Nanobody variants against a DUF5659 domain-containing protein

The target was a DUF5659 domain-containing protein from the Microgenomates group.

Target sequence: MELKMKNPMESNEFKLSDFYQSVILKTAGFPLVRLEKQDRQHFVFVFEDSDNQDSDNQAELILSRYWNHELQVDARDLIESINELKTRIHSGV

Starting nanobody, numbered sequentially rather than by an antibody scheme: QLQLVESGGGLVQAGGSMRLSCAASRNLQWGTQGWHRQAPGKQRELVAKISKYRRKYADSVKGRFTISRDNTKNTVYLQMNSLKVEDTAVYYCAAQPRTPHRSYWGQGTQVTVSS

Folding the sequences together gives this model.
């Protein structure tokens, strides 16, 4: 899965359309700024990555570790992230 | 229920280095820990914070300060290099564990940078 990055002139945000990858990034502590509705059934999740100065844990690397079964997260945080994102999708915010 | 004990402050000449430590009474690997500072007459400001997969620094300290965490000792460190007189402040250790959801603060340690 490839991260969609904004133009360098808007470098503090990046976008994902995959729900569970967005859950993983939120659980890893990446700030979810907003949701953008593309149509009735599709959302884009907008994250901010400019504040993270941990070069070993950039969003691409976190998702790569998730894909490779190597990412550790707190189980309760994961469940809370799933529920929060579902709530935001249903509420349209 | 969570105790934070700071150490390492004191007097240092400009251009020098100093290391602050903050020992927590229990493991906080899934929480957020960090350092704030307050200079006389100013509001307390974030200096650095660390969580499992993220670190953030104030712009004024980027490249000079490094936050790190040793989870086996429940201790967070702030390595401060190339110190400037404007870094003079009381430095506070802070933690936000996952449970309970609240902020905990250390007592503060004075850092004084002389020219």
């Amino acid at each position: 899965m490839e991260l969609k990055m904004k133009n360098p002139m808007e470098s503090n945000e990046f976008k994902l359309s995959d729900f569970y990858q967005s859950v993983i990034l939120k659980t890893a502590g990446f700030p979810l700024v907003r949701l953008e509705k593309q149509d009735r059934q599709h959302f884009v999740f907008v994250f901010e990555d400019s504040d993270n100065q941990d070069s070993d844990n950039q969003a691409e690397l976190i998702l790569s570790r998730y894909w490779n079964h190597e990412l550790q997260v707190d189980a309760r945080d994961l469940i809370e992230s799933i529920n929060e994102l579902k709530t935001r999708i249903h509420s349209g915010v | 229920q969570l105790q934070l004990v700071e150490s390492g402050g004191g007097l240092v000449q400009a251009g020098g280095s100093m290391r602050l430590s903050c020992a927590a009474s229990r493991n906080l690997q899934w929480g957020t820990q960090g350092w704030h500072r307050q200079a006389p007459g100013k509001q307390r400001e974030l200096v650095a914070k660390i969580s499992k997969y993220r670190r953030k620094y104030a712009d004024s300290v980027k490249g000079r300060f490094t936050i790190s965490r040793d989870n086996t000792k429940n201790t967070v460190y702030l390595q401060m290099n190339s110190l400037k007189v404007e870094d003079t402040a009381v430095y506070y250790c802070a933690a936000q564990p996952r449970t309970p959801h609240r902020s905990y603060w250390g007592q503060g340690t004075q850092v004084t940078v002389s020219s």

All structures and binding outcomes described here were computed predictions, not measurements.

Round 1 made the substitution R98M in CDR3, and predicted binding deteriorated sharply from that of the starting design, which served as the template. The binder's Arg98 had lain against target Asp77 and formed salt bridges with both Asp77 and Glu80. Methionine kept a long side chain but no charge to answer this acidic stretch of helix, and the variant could not be placed reliably on the target.

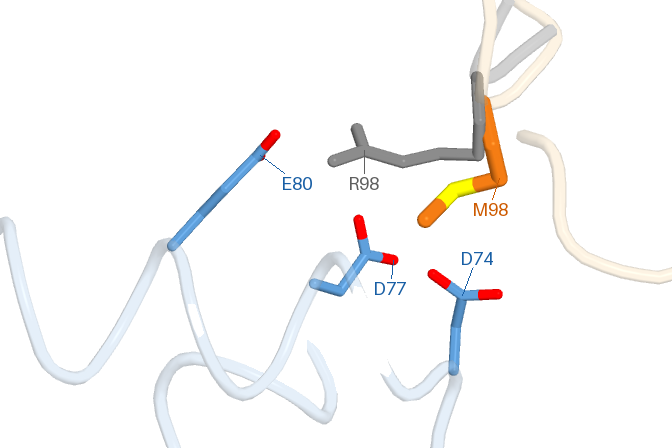
R98M overlaid on the template's pose, with the old side chain in gray, the new one in orange, and target Asp74, Asp77 and Glu80 in blue. Here and below, any dashes link polar atoms that lie close in one sampled model; some don't hold up in repeat predictions, and the text doesn't count them.

Round 2 tried W30R in CDR1, which was dropped as a far weaker predicted binder. The binder's Trp30 had rested on target Gln72, Val73 and Asp74. With arginine, no dependable complex emerged, suggesting that a positive charge near Asp74 was no substitute for a broad aromatic face.

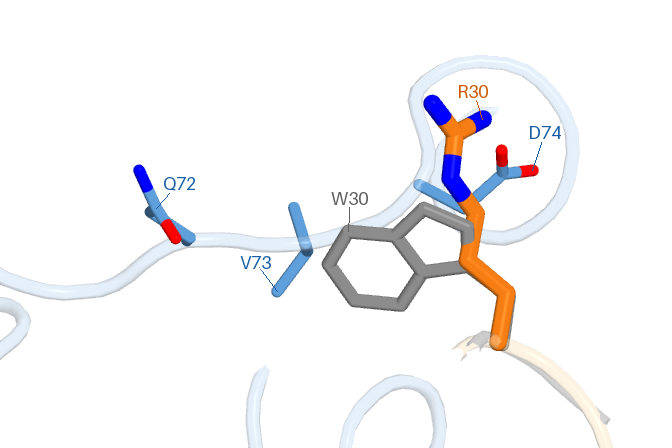
W30R overlaid on the template's pose, beside target Gln72, Val73 and Asp74.

In round 3, the CDR2 variant R55I performed far worse than the template in the prediction. The binder's Arg55 had made a salt bridge with target Asp54, while its backbone hydrogen-bonded to target Asn52 and Gln53. Isoleucine left the binding mode uncertain, plausibly because it could not pair with the aspartate.

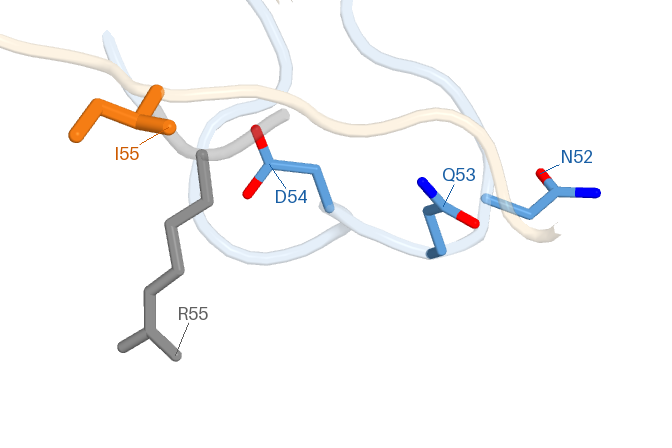
R55I with target Asn52, Gln53 and Asp54.

Introducing R98Y in round 4 greatly lowered predicted affinity. Tyrosine offered a hydroxyl, but it could not reproduce arginine's salt bridges to target Asp77 and Glu80. As with methionine, no convincing placement was found, which again pointed to a need for positive charge.

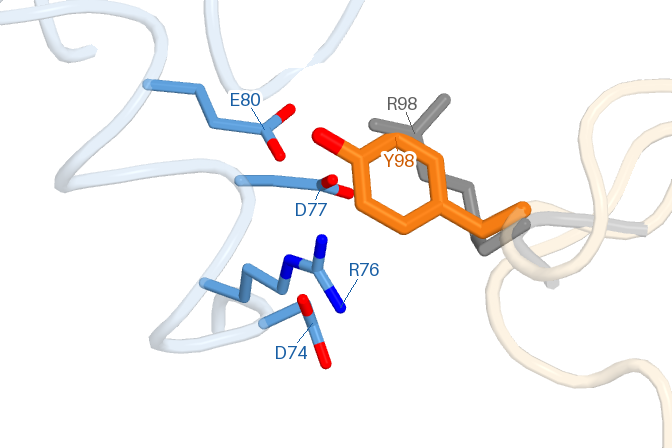
R98Y overlaid on the template's pose, near target Asp74, Arg76, Asp77 and Glu80.

According to the model, W30M in round 5 probably impaired recognition severely. Methionine was hydrophobic, yet it yielded no trustworthy arrangement to replace tryptophan's contact with target Gln72 through Asp74. The size and flatness of the ring seemed to matter beyond its nonpolar character.

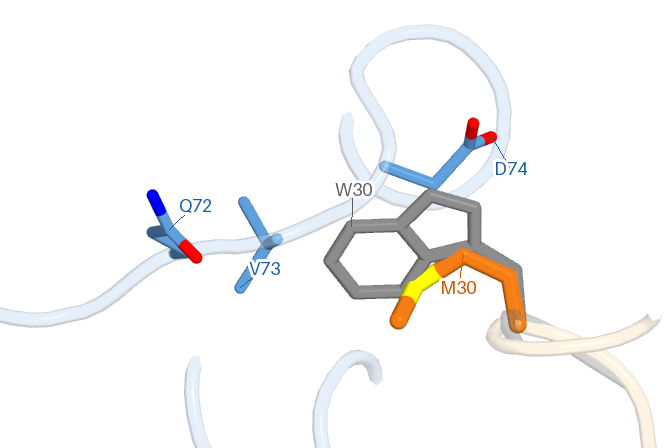
W30M overlaid on the template's pose, beside target Gln72, Val73 and Asp74.

For the R55Q variant in round 6, predicted binding fell steeply, and the nanobody's position was left in doubt. Glutamine, unlike isoleucine, was polar and unbranched near the backbone. That both fared badly made the missing salt bridge to target Asp54 the likelier explanation.

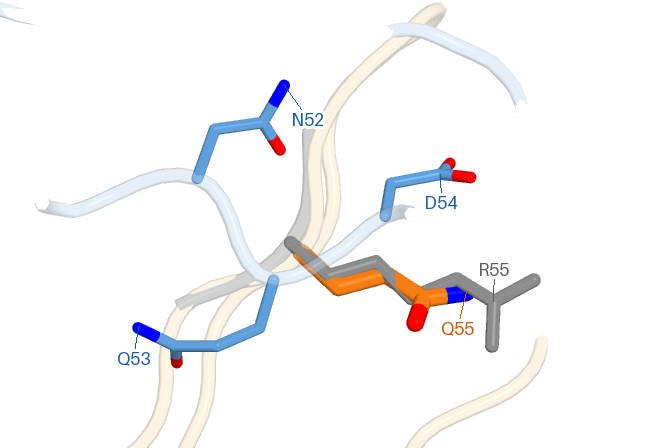
R55Q overlaid on the template's pose, with target Asn52, Gln53 and Asp54.

The Y53N variant of round 7 was discarded, with much poorer computed binding. In CDR2, the binder's Tyr53 had nestled among target Ala28, Asn57, Ile62 and Leu71 and hydrogen-bonded to the backbone of Gln72. Asparagine was probably too short and polar for this largely hydrophobic site, and it gave no reliable complex.

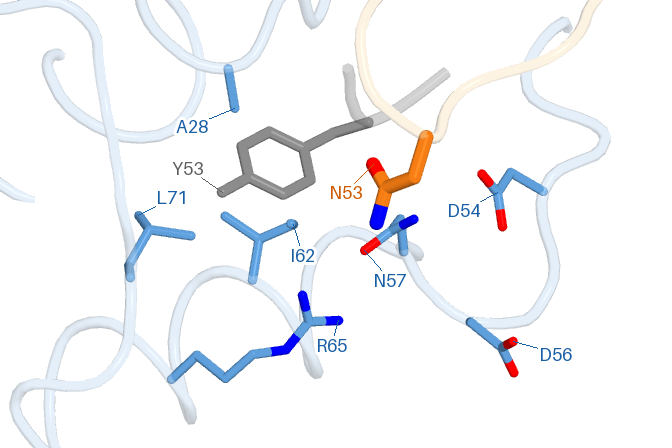
Y53N overlaid on the template's pose, among target residues including Ala28, Asn57, Ile62 and Leu71.

In round 8, the CDR2 variant R54E was predicted to fare far worse than the template. The binder's Arg54 had leaned on target Gly29, Phe30 and Asn52, whereas the glutamate variant had no well-defined position. No salt bridge had been at stake, but the new negative charge may have been repelled by the target's acidic loop nearby.

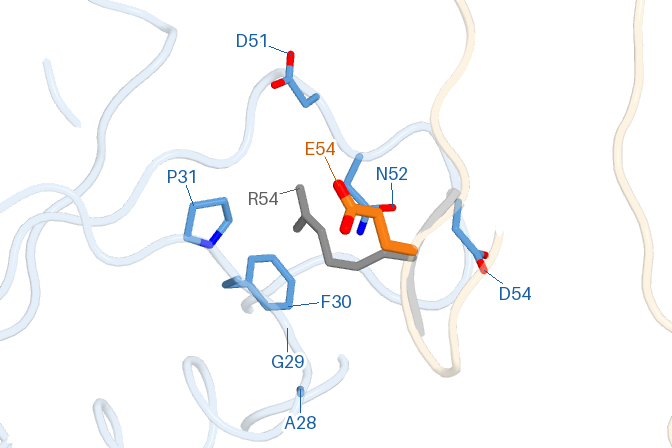
R54E overlaid on the template's pose, near target residues including Gly29, Phe30, Asp51, Asn52 and Asp54.

Introducing S51H into CDR2 in round 9 raised predicted affinity greatly, and this variant became the template. The binder's Ser51 had made no consistent contact, and His51 only grazed target Ala28. The larger change was next door, where the binder's Lys52 now settled against target Ala28 and Gly29 and formed a salt bridge with Asp77. The binder's Trp30 meanwhile lost touch with target Val73. Histidine probably acted indirectly, its bulk favoring a loop shape that brought the lysine into play.

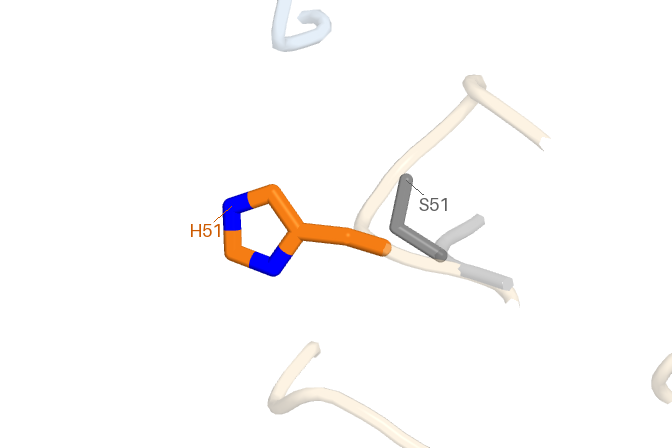
S51H, with no target residue close enough to be drawn.

According to the model, Y53F in round 10 probably weakened recognition relative to the new template. Phenylalanine kept the contacts with target Ala28, Ile62 and Leu71, along with the backbone hydrogen bonds to Ala28 and Asn57, but lost the bond to the backbone of Gln72. New contacts from binder Trp30, His51 and Arg54 to target Val73, Gly29 and Pro31, respectively, did not compensate. The tyrosine hydroxyl therefore appeared useful in its own right.

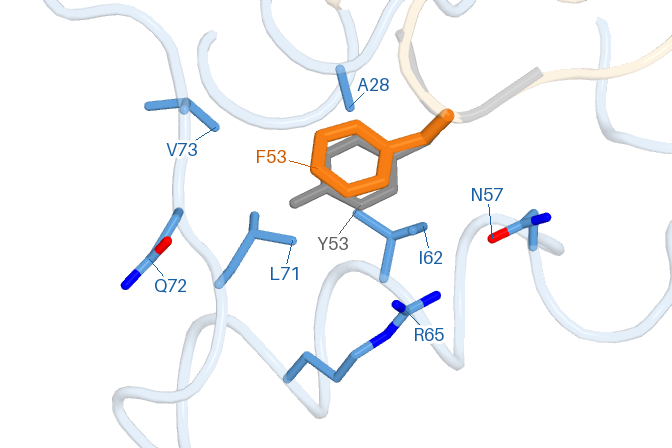
Y53F among target residues including Ala28, Ile62, Leu71 and Gln72.

For the R55T variant in round 11, modelled binding deteriorated badly. In this template, the binder's Arg55 had held target Asp54 through packing, a backbone hydrogen bond and a salt bridge. Short, neutral threonine produced no credible complex, consistent with a continuing need for arginine's reach and charge.

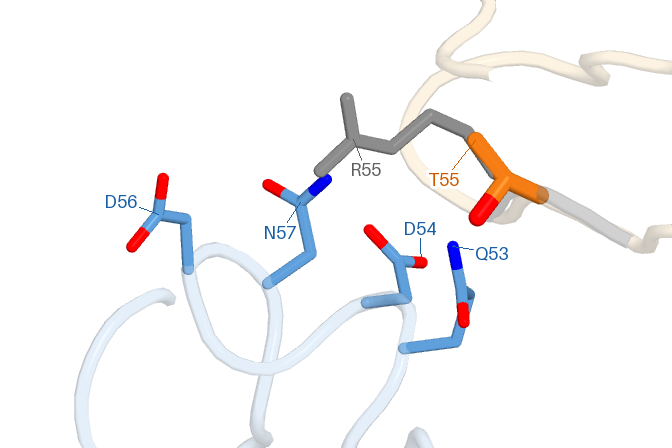
R55T overlaid on the template's pose, with target Gln53, Asp54, Asp56 and Asn57.

The W30K variant of round 12 was set aside, since it was expected to bind far worse. The binder's Trp30 had retained only its contact with target Gln72, yet lysine left the whole placement unresolved. That modest contact did not fully explain the loss, and the ring may also have supported the nanobody's own loops.

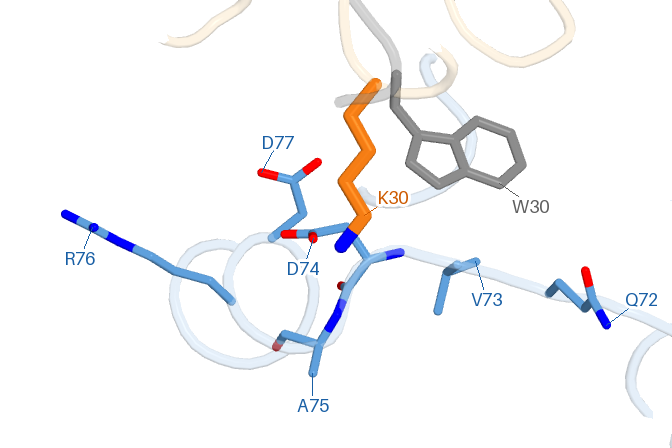
W30K overlaid on the template's pose, beside target Gln72 through Asp77.

In round 13, Y53G performed far below the template in predicted binding. Glycine kept the backbone hydrogen bond to target Asn57 but lost the contacts with Ala28, Ile62, Leu71 and Gln72. The nanobody shifted, so that its Arg98 gained a salt bridge to target Glu80 while its Trp30 left target Gln72. Set against the milder loss with phenylalanine, this suggested that the aromatic ring anchored the binder.

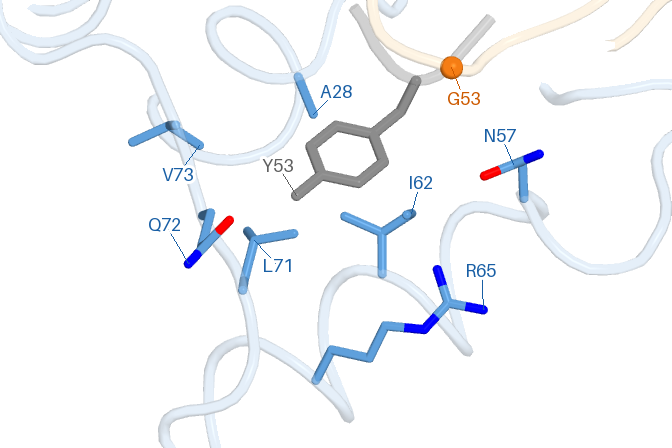
Y53G among target residues including Ala28, Asn57, Ile62, Leu71 and Gln72.

Introducing H51G in round 14 sharply lowered predicted affinity and left no dependable binding mode. The binder's His51 had merely brushed target Ala28, so direct contact could hardly account for the result. With both serine and glycine well behind histidine, a larger side chain here seemed to help organize CDR2.

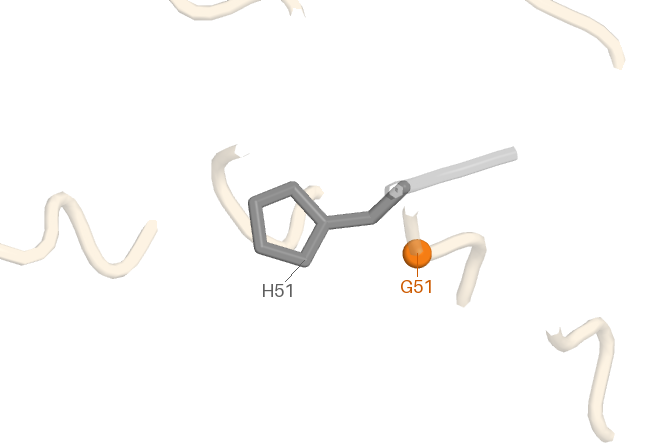
H51G, with no target residue near enough to be shown.

By the model's account, R54G in round 15 probably damaged recognition severely. In this template, the binder's Arg54 had covered target Gly29 and Phe30, formed a salt bridge with Glu48, and hydrogen-bonded to Ser50 and the backbones of Glu48 and Asp49. The glycine variant could not be positioned with confidence. It had no side chain to cover that surface and may also have made the loop too flexible.

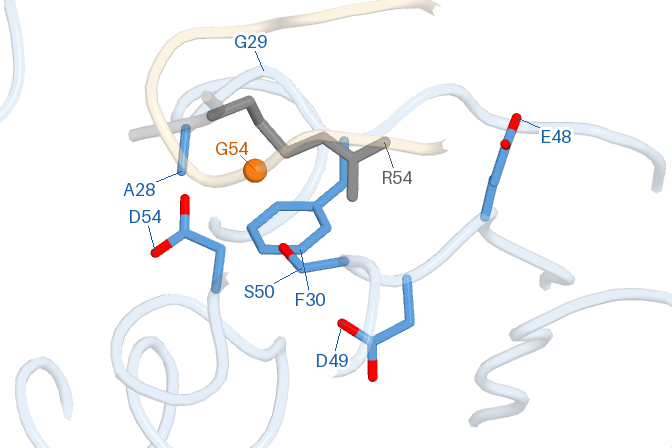
R54G near target residues including Gly29, Phe30, Glu48, Asp49 and Ser50.

For R98Y, tried in round 16 on the His51 template, predicted binding declined. The salt bridge from the binder's Arg98 to target Asp77 became a hydrogen bond from tyrosine, and binder Trp30 regained target Val73. The penalty was milder than in round 4, perhaps because the binder's Lys52 now also supplied a positive charge to Asp77.

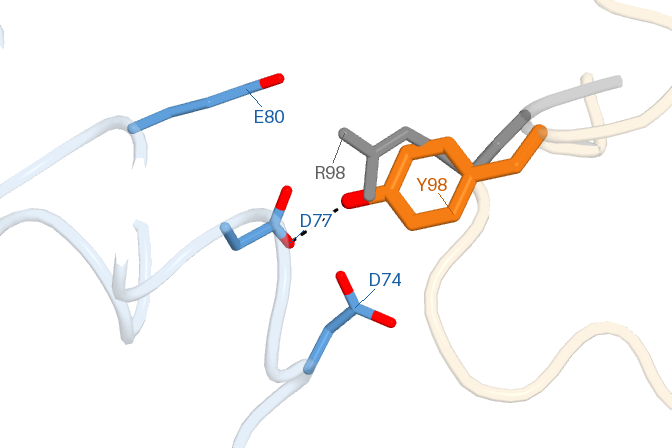
R98Y with target Asp74, Asp77 and Glu80.

The K52M variant of round 17 was dropped for much weaker predicted binding. Methionine preserved the contacts that the binder's Lys52 had made with target Ala28 and Gly29, but not its salt bridge to Asp77. This clean comparison implicated the charge and supported the idea that S51H had worked through the neighboring lysine.

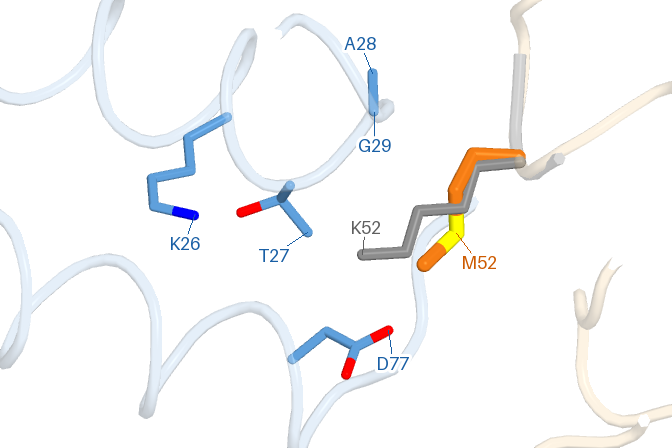
K52M with target Lys26, Thr27, Ala28, Gly29 and Asp77.

In round 18, R54P performed far better than the template in the prediction and was kept. The binder's Pro54 fitted against target Gly29, Phe30 and Ser50, giving up arginine's hydrogen bonds and its salt bridge to Glu48. Binder Trp30 regained target Val73, and binder His51 reached target Gly29. The backbone of binder Arg55 traded a hydrogen bond to target Asp54 for one to Ser50, while that of binder Tyr53 lost its bond to target Asn57. Positive charge was evidently dispensable at position 54. Given the poor results with glutamate and glycine, proline probably helped by combining compact, uncharged packing with a stiffer loop.

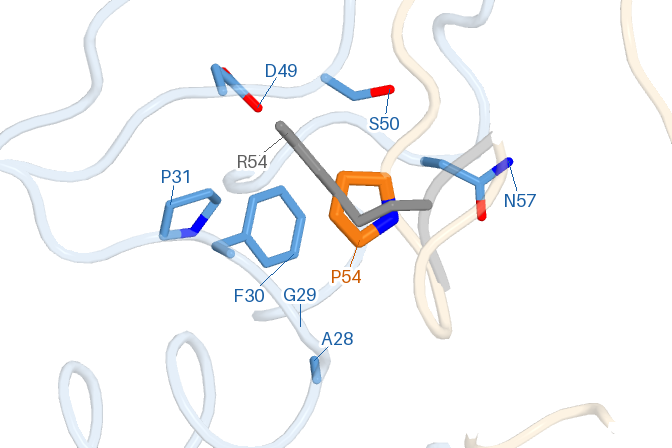
R54P near target residues including Gly29, Phe30, Pro31 and Ser50.

The best design overall carried S51H and R54P. It was predicted to bind far better than the starting nanobody, and its interface was modelled with confidence.

Final sequence: QLQLVESGGGLVQAGGSMRLSCAASRNLQWGTQGWHRQAPGKQRELVAKIHKYPRKYADSVKGRFTISRDNTKNTVYLQMNSLKVEDTAVYYCAAQPRTPHRSYWGQGTQVTVSS

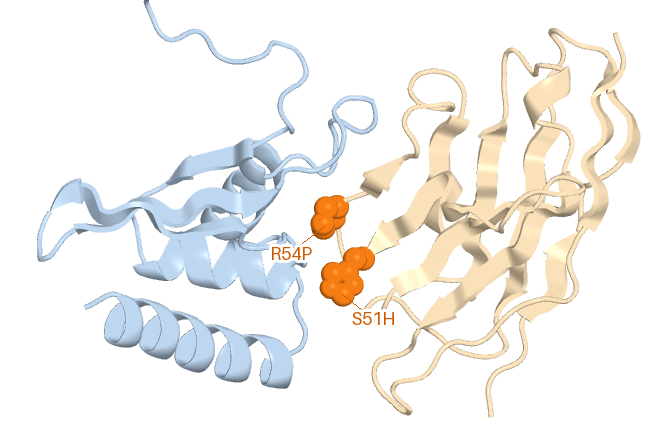
The whole final complex, with the target in pale blue, the binder in pale orange, and the side chains that differ from the start as orange spheres.

The predictions favored an interface centered on the binder's CDR2. Position 53 was best served by tyrosine, with its ring against target Ala28, Ile62 and Leu71 and its hydroxyl bonded to the backbone of Gln72. Histidine at 51 and proline at 54 were preferred around it, probably as much for loop shape as for contact. In CDR1, position 30 called for the large ring of tryptophan over target Gln72 through Asp74.

The predictions also favored long, positively charged side chains facing the target's acids: binder Lys52 for Asp77, Arg55 for Asp54, and Arg98 for Asp77 and Glu80. In the final model, binder Lys56 and framework Lys62 added salt bridges to target Glu48 and Asp51, respectively. Binder Tyr57 lay against target Asp51 and Gln53, and the backbones of binder Gly63 and Phe65 bonded to that same glutamine, though none of these supporting positions was varied. The changes to avoid, on the computed evidence, were neutral residues at binder positions 52, 55 and 98, flexible chains in place of Trp30, loss of the ring or hydroxyl at 53, very small residues at 51, and glycine or glutamate at 54.